# Fitting an antibody to a Chitinophaga lipocalin-like protein

The target is a lipocalin-like domain-containing protein from Chitinophaga. Its site spans several strands and neighbouring loops, mixing hydrophobic, polar and charged side chains.

Target sequence: MKQLVVRTFVTCILLAVTKFSYGFNSADTAFKRLITKEWKLSSYEEKGKKFPPAPQHKEDKMIFYQNNEVKSTDGGKVEYGIWKYDADKKTLTVIDNDSLEETVLKVVKLDEAGCILEYQDPQGGILKMYMLPGKVSSLENK

Starting antibody Fv: VH: QVQLVQSGAEVKKPGSSVKVSCKASGGTSNDGRDSWVRQAPGQGLEWMGGIDPSDGTTNYAQKFQGRVTITADESTSTAYMELSSLRSEDTAVYYCARRDTKSVFGFFWGQGTLVTVSS VL: DIQMTQSPSSLSASVGDRVTITCRASQSYSHYLNWYQQKPGKAPKLLIYASDLLHSGVPSRFSGSGSGTDFTLTISSLQPEDFATYYCQQDKGTKWTFGQGTKVEIK

Co-folded model of the target and the binder:
């Protein structure tokens, strides 16, 4: 179960349809500045309990770019997408470039030291992903 | 920079077939999907079908099902579109296009191939 | 199958005008709605991807918006090089659907 949820972390949310059409404001600019770096998976939280990533997910990461691209490593598999932020709802939407499926994540925390994203499983579970900054990431890819 | 270079213009008789090639140059191996789009004179863009070169999976527009065959040769970085049982209304410019799944900036179009079908 | 209907089919405008083109999808499918510009004798050029993201090198006077079934391309101040035909396009990964196009002509 936990490995399947982690694997779908980037690539799969079939039935949820989310809204888009966002206006720019200072909150959008601040979010963009903070999110655009490499984020390494540190731990999960489910039902109030934290646990480490499964061994195959220890190197899981996401790299967000200023041009709204995102690159993720999920169990060694590299995947590509785009990201959008809704400042009013505090949601980060990731759209997979291959499947074109949307994943909507609540941004629980984002600052220089960490990023906490929350995924609402359609089956009712809530998964929090705790992420730490990786090595200095280049934003010049785009 | 990746470029898509298509084969030259063709003049065909009704009832015959045409095969248009589309070669990727200036790039490396491609994970993207190739699509074929045509445009009749004075008309809009019409999607014909596409192929995922990684597994050879094809999808065709209903209008062309049974008449169009799209193939790809990864060793030469070339895709092909063959349209059979040609009619005068198949006179059009045929474009190949590629959407790279690694980057949204990887949208590339070939220069177009004019196919004229005249009786 | 998704149908994409553009409005208007054509319009006449002057340099400096604000131009708005709409695209309506027959079903709510908006993950990858793109906008293209095409000039006579040339292949289409991507302007906007994923409804509102500006493609590299495209001037900031172009913008996209919309959600669900209704989408808009806006040119805030029309320039001489913007007289062209514009297409919306739904990309479902394995299937593409184009609108019928909107021709923008000089008044």
């Amino acid at each position: 179960m936990k490995q399947l949820v982690v694997r779908t972390f980037v690539t799969c949310i079939l039935l949820a349809v989310t809204k888009f059409s966002y206006g720019f404001n200072s909150a959008d600019t601040a979010f963009k500045r903070l999110i655009t770096k490499e984020w390494k998976l540190s731990s999960y939280e489910e039902k109030g309990k934290k646990f480490p990533p499964a061994p195959q997910h220890k190197e899981d990461k996401m790299i967000f770019y200023q041009n709204n691209e995102v690159k993720s490593t999920d169990g060694g598999k590299v995947e590509y997408g785009i990201w959008k932020y809704d400042a009013d709802k505090k949601t980060l939407t990731v759209i997979d470039n291959d499947s074109l499926e949307e994943t909507v994540l609540k941004v629980v925390k984002l600052d220089e030291a960490g990023c906490i994203l929350e995924y609402q499983d359609p089956q009712g579970g809530i998964l929090k992903m705790y992420m730490l900054p990786g090595k200095v990431s280049s934003l010049e890819n785009k | 920079q990746v470029q898509l270079v298509q084969s030259g213009a063709e003049v065909k008789k009704p009832g015959s077939s045409v095969k248009v090639s589309c070669k990727a140059s200036g790039g490396t191996s491609n994970d993207g999907r190739d699509s074929w789009v045509r445009q009749a004179p004075g008309q809009g863009l019409e999607w014909m079908g596409g192929i995922d070169p990684s597994d050879g999976t094809t999808n065709y527009a209903q209008k062309f099902q049974g008449r169009v065959t799209i193939t790809a040769d990864e060793s030469t970085s070339t895709a092909y579109m063959e349209l059979s049982s040609l009619r005068s209304e198949d006179t059009a410019v045929y474009y190949c296009a590629r959407r790279d799944t690694k980057s949204v900036f990887g949208f590339f179009w070939g220069q177009g191939t004019l196919v004229t079908v005249s009786s | 199958d998704i149908q994409m209907t553009q409005s208007p089919s054509s319009l006449s405008a002057s340099v400096g005008d604000r131009v708005t083109i709409t695209c309506r999808a027959s079903q709510s499918y908006s993950h990858y709605l793109n906008w293209y510009q095409q000039k006579p004798g040339k292949a289409p050029k991507l302007l906007i991807y994923a409804s509102d993201l500006l493609h590299s090198g495209v001037p900031s006077r172009f913008s996209g918006s919309g959600s669900g079934t209704d989408f808009t391309l806006t040119i805030s101040s029309l320039q001489p090089e913007d007289f062209a035909t514009y297409y919306c396009q739904q990309d479902k990964g394995t299937k593409w659907t184009f609108g019928q196009g909107t021709k923008v002509e000089i008044k």

H: and L: mark the binder's heavy and light chains, target residues have no prefix, and numbering is sequential along each chain. Each mutant is compared with the parent sequence, the best design so far. All structures and outcomes here are computed predictions, untested by experiment.

## 1. H:T101→I

In CDR-H3, H:T101 rests against D98 and hydrogen-bonds to N97 through its own backbone. Does isoleucine here deserve priority?

Yes, predicted binding rises. Isoleucine keeps both contacts and adds packing against N97, which may outweigh H:V104 losing its packing with E69 and I82. The substitution is carried forward.

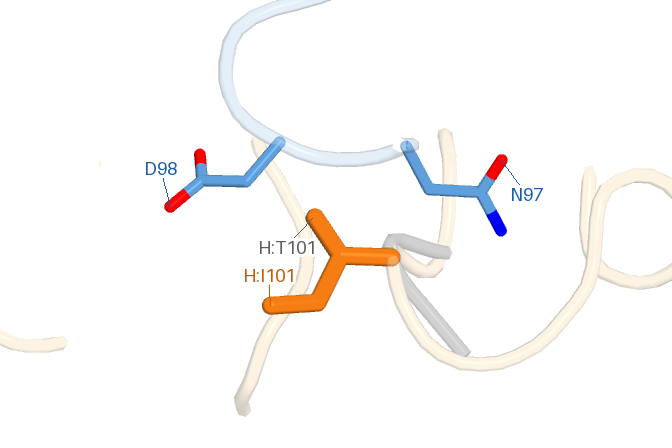
H:T101→I beside N97 and D98, with the old side chain gray, the new one orange and target residues blue. Dashes in these pictures mark polar contacts in a single prediction; some don't hold up in repeat predictions, and the text doesn't count them.

## 2. L:Y29→I, L:H31→S and L:D91→L

In CDR-L1, L:Y29 has no steady target contact, while L:H31 touches and hydrogen-bonds to E102. L:D91 in CDR-L3 lies against L100. What happens when they become isoleucine, serine and leucine?

Predicted binding deteriorates, so the parent sequence stays. Serine keeps the hydrogen bond without the packing, and leucine only grazes L100. These losses may outweigh gains elsewhere, including bonds from L:Y32 to the target's backbone.

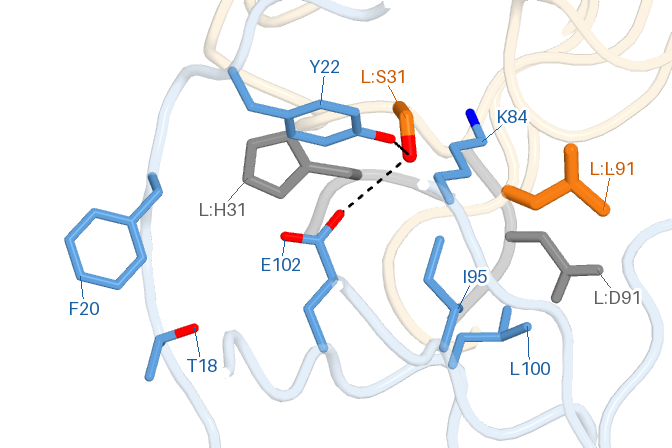
L:H31→S and L:D91→L, with target residues including I95, L100 and E102.

## 3. L:Y29→I

L:Y29 makes no lasting contact with the target. Is isoleucine favourable on its own?

No, it is predicted to be strongly unfavourable and is dropped. The pose shifts: L:S30 gains a bond to E102, among other new contacts, but H:R99 loses N97 and L:D91 loses L100. Tyrosine may support the shape of CDR-L1, though the contacts do not explain why mutant 2 suffers less.

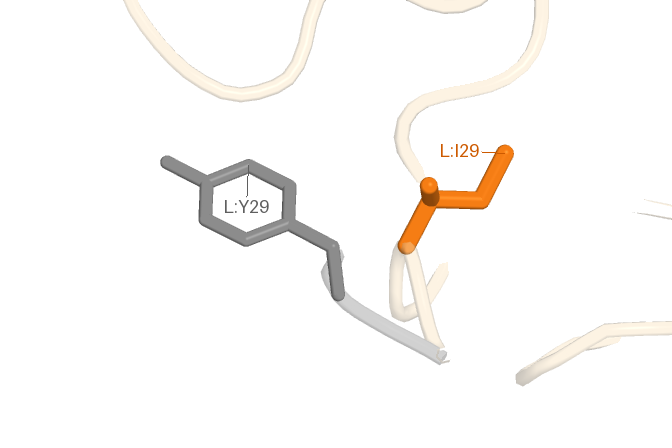
L:Y29→I, with the old binder laid onto the new pose and no target residue close enough to draw.

## 4. H:K102→R, L:Y32→R and L:D52→S

H:K102 leans on Y80, L:Y32 covers I95 and L100, and L:D52 in CDR-L2 forms a salt bridge with K84. Suppose the first two become arginine and the third serine. Is this a poorer binder?

Yes, it is predicted to be poorer and is set aside. The pose shifts, although both arginines keep their packing partners. L:S52 and L:S51 hydrogen-bond to K84. Losing the salt bridge or placing charge on hydrophobic residues could each be responsible.

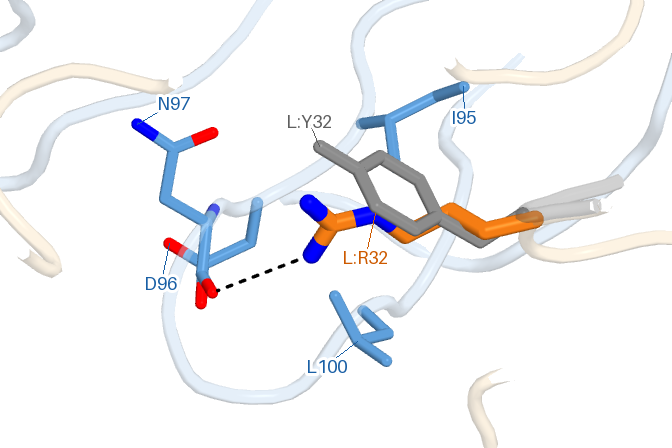
L:Y32→R near I95, D96, N97 and L100, with the old binder laid onto the new pose.

## 5. H:S103→T

H:S103 in CDR-H3 hydrogen-bonds to E69. Is the target bound less tightly with threonine here?

No, it is modelled as bound about equally tightly, and the parent sequence stays. Threonine keeps the bond, suggesting that either hydroxyl suits this carboxylate.

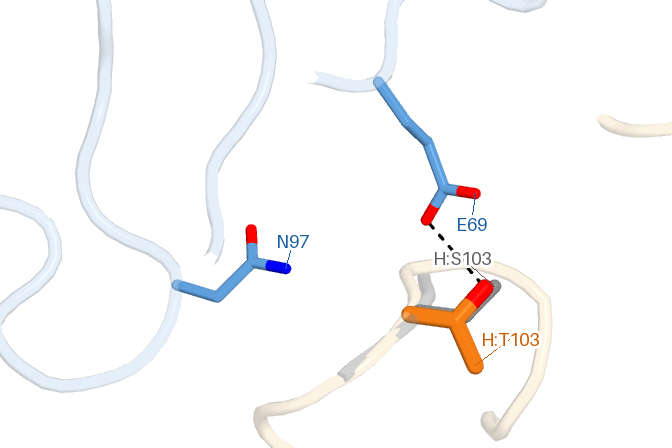
H:S103→T beside E69 and N97.

## 6. H:R99→L

H:R99 in CDR-H3 hydrogen-bonds to the backbone of N97. Does the leucine mutant hold on more tightly?

Seemingly not; its predicted grip loosens, so arginine stays. Leucine finds no steady contact, although L:Y49 gains a bond to the N67 backbone. A shorter, nonpolar side chain probably cannot replace arginine beside this polar loop.

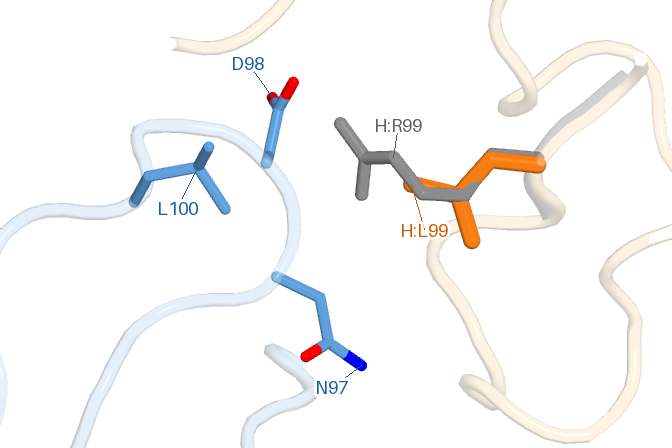
H:R99→L with N97, D98 and L100.

## 7. H:F105→Y and L:L53→M

H:F105 in CDR-H3 sits against N67 and E69, and L:L53 in CDR-L2 against N68 and K84. Should a mutant with tyrosine and methionine be prioritized?

Yes, computed binding rises, and both join the parent sequence. Each keeps its packing partners, tyrosine adds a hydrogen bond to the N67 backbone, and H:V104 regains I82. The added hydroxyl is a plausible cause, but its effect cannot be separated from methionine's.

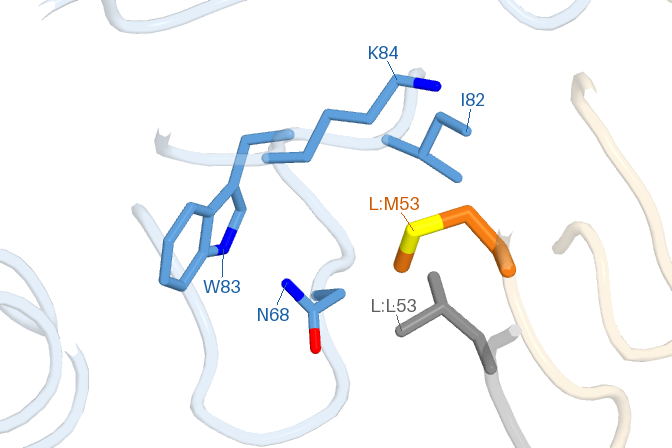
L:L53→M among N68, I82, W83 and K84.

## 8. H:R99→K and H:S103→A

H:R99 bonds to the N97 backbone and H:S103 to E69. What becomes of binding with lysine and alanine in their places?

It is predicted to deteriorate sharply, and neither is kept. No reliable pose emerges, so new contacts cannot be read. Alanine lacks the hydroxyl and lysine offers fewer hydrogen-bonding options than arginine; either could matter.

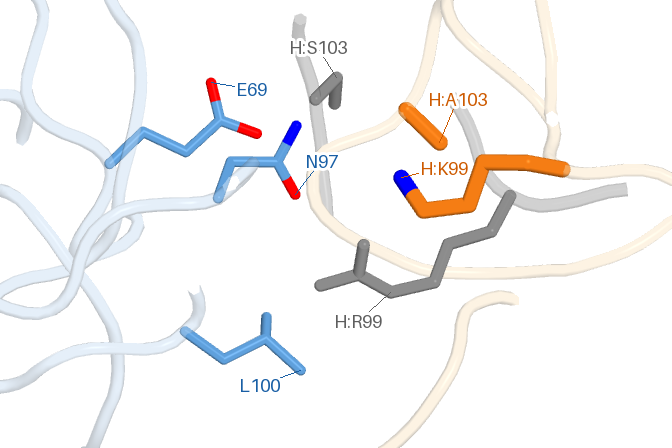
H:R99→K and H:S103→A with E69, N97 and L100.

## 9. H:S103→G

Glycine removes the side chain that H:S103 offers to E69. Is that a favourable change?

No, the prediction is very unfavourable, and serine stays. Glycine makes a backbone bond to N97 instead, while H:V104 loses I82 and H:Y105 loses N67. Since threonine is tolerated, the hydroxyl probably helps position the loop, and glycine's flexibility may add to the damage.

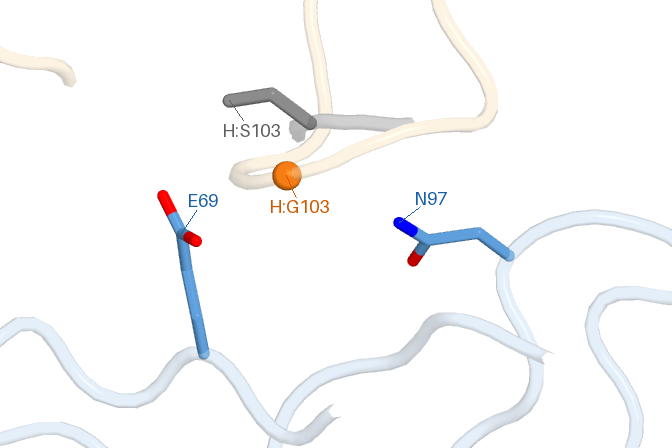
H:S103→G beside E69 and N97.

## 10. H:K102→R

H:K102 in CDR-H3 lies against Y80. Suppose arginine is the only substitution. Does the binder become poorer?

No, it is expected to be about as good, and lysine stays. Arginine also rests on Y80, so either long side chain seems adequate. This points toward the light-chain substitutions as the trouble in mutant 4.

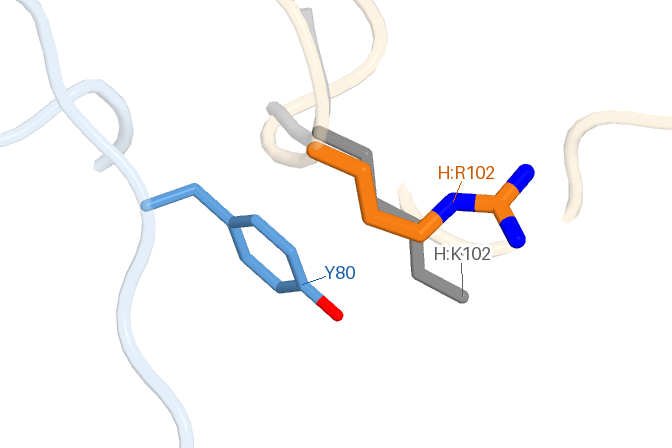
H:K102→R beside Y80.

## 11. L:D52→Y and L:K92→L

L:D52 pairs with K84, while L:K92 in CDR-L3 only brushes L100. Is the target held less tightly with tyrosine and leucine here?

Yes, far less tightly in the prediction, so both are discarded. The pose is too uncertain to show contacts. Replacing the charge partner of K84 with a bulky ring is a plausible cause, though leucine may contribute.

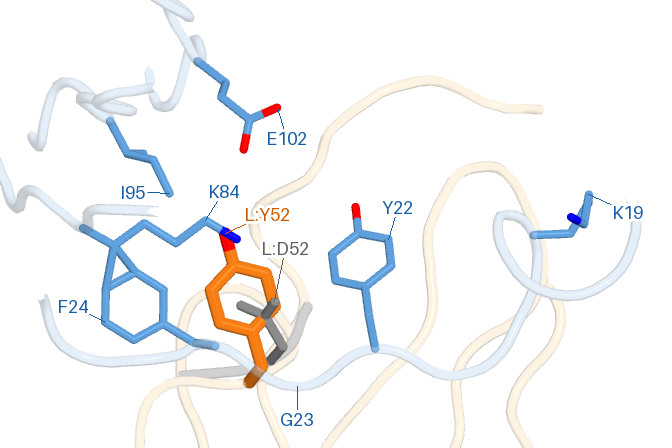
L:D52→Y, with target residues including K84, I95 and E102.

## 12. H:R99→G, H:Y105→R and L:D52→Y

H:R99 bonds to the N97 backbone, H:Y105 engages N67 and E69, and L:D52 bridges to K84. Does a mutant with glycine, arginine and tyrosine grip more tightly?

Seemingly not; its modelled grip loosens greatly, and the parent sequence stands. There is no dependable pose, perhaps because three polar attachments are disturbed together.

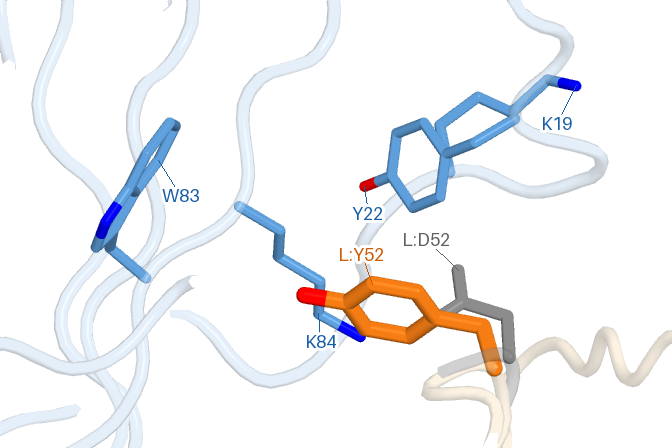
L:D52→Y near K19, Y22, W83 and K84, with the mutant laid onto the earlier design's pose.

## 13. H:V104→N

H:V104 in CDR-H3 nestles against E69 and I82, and its backbone bonds to E69. Is asparagine worth prioritizing?

No, predicted binding falls, and valine stays. Asparagine keeps the backbone bond and the I82 contact and adds a bond to N97, but stops packing against E69. The new bond may not repay the cost of burying an amide beside hydrophobic I82.

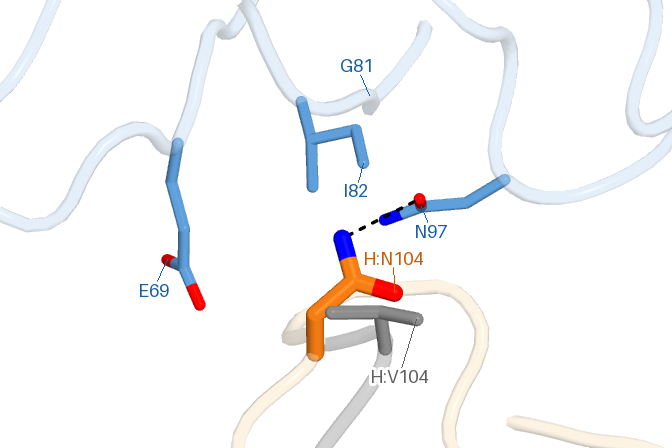
H:V104→N among E69, G81, I82 and N97.

## 14. H:D52→K, L:H31→S and L:G93→P

H:D52 in CDR-H2 has no stable contact, L:H31 now bonds to the L100 backbone, and L:G93 in CDR-L3 skims D98 and L100. What happens with lysine, serine and proline?

Predicted binding improves, and all three are kept. Lysine forms a salt bridge with D98, and proline fits against S99 and L100. Serine scarcely reaches E102, and H:R99 loses its N97 bond. Charge pairing and added packing probably outweigh the losses, though no substitution can take sole credit.

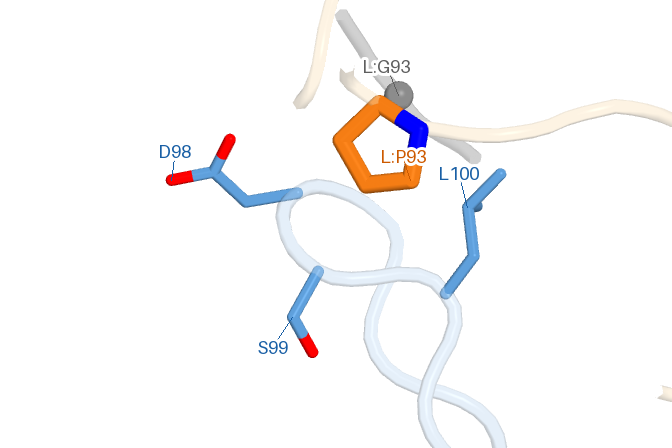
L:G93→P beside D98, S99 and L100.

## 15. L:Y32→R, L:D91→L and L:K92→P

L:Y32 covers I95 and L100, L:D91 also meets L100, and L:K92 touches it lightly. Are arginine, leucine and proline favourable replacements?

No, together they are computed to be unfavourable and are dropped. Arginine keeps its partners, adds E102 and bonds to the L100 backbone. Leucine retains L100, while proline has no steady contact. H:R99 regains N97, but H:K52 loses D98 and L:P93 loses S99, which may account for the decline.

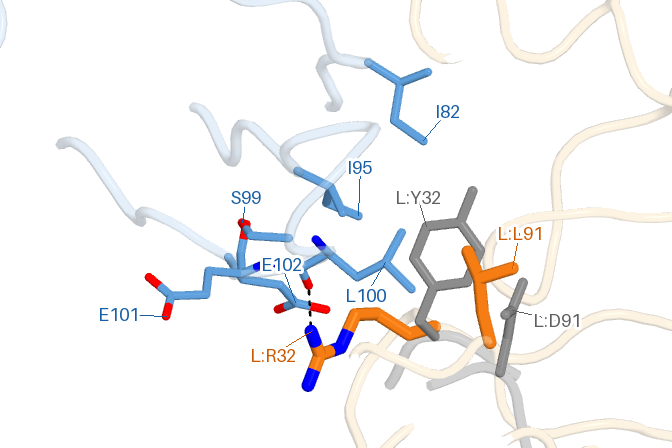
L:Y32→R and L:D91→L, with target residues including I95, S99, L100 and E102.

## What this target wants from a binder

The best design is mutant 14: VH: QVQLVQSGAEVKKPGSSVKVSCKASGGTSNDGRDSWVRQAPGQGLEWMGGIKPSDGTTNYAQKFQGRVTITADESTSTAYMELSSLRSEDTAVYYCARRDIKSVYGFFWGQGTLVTVSS VL: DIQMTQSPSSLSASVGDRVTITCRASQSYSSYLNWYQQKPGKAPKLLIYASDMLHSGVPSRFSGSGSGTDFTLTISSLQPEDFATYYCQQDKPTKWTFGQGTKVEIK

It carries H:D52→K, H:T101→I, H:F105→Y, L:H31→S, L:L53→M and L:G93→P. It is predicted to bind far better than the start, with a confidently modelled interface.

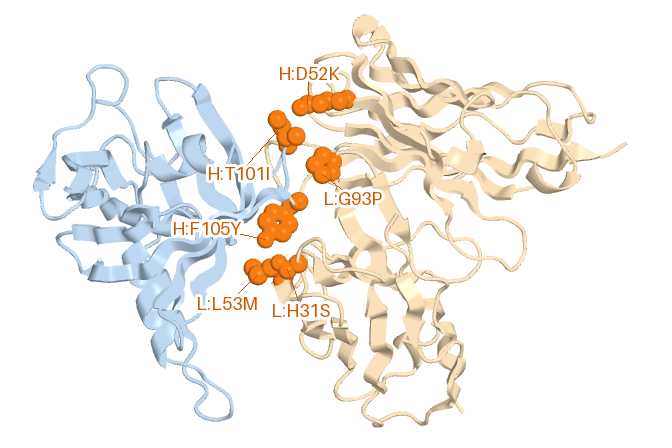
The final complex, with the target pale blue, the binder pale orange and side chains that differ from the start as orange spheres.

The predictions favour complementary charges, with H:R33 and H:K52 facing D98 and acidic L:D52 facing K84. In CDR-H3 they favour arginine at H:99, although its N97 bond is absent from the final model, followed by isoleucine at H:101 and lysine or arginine at H:102. Next come a small hydroxyl side chain at H:103 for E69, nonpolar valine at H:104 for I82, and tyrosine at H:105 for N67.

On the light chain, the favoured design sets L:Y32 against I95 and L100, L:Y49 against I82, L:M53 against N68 and K84, and L:D91 and L:P93 against L100. Support for H:K52, H:Y105, L:S31, L:M53 and L:P93 comes only from combined substitutions.

The predictions argue against leucine at H:99, glycine at H:103, asparagine at H:104, and the tested combinations that replace L:Y32, L:D52 or L:D91. They also favour keeping L:Y29, a reminder that a residue can matter without steadily touching the target.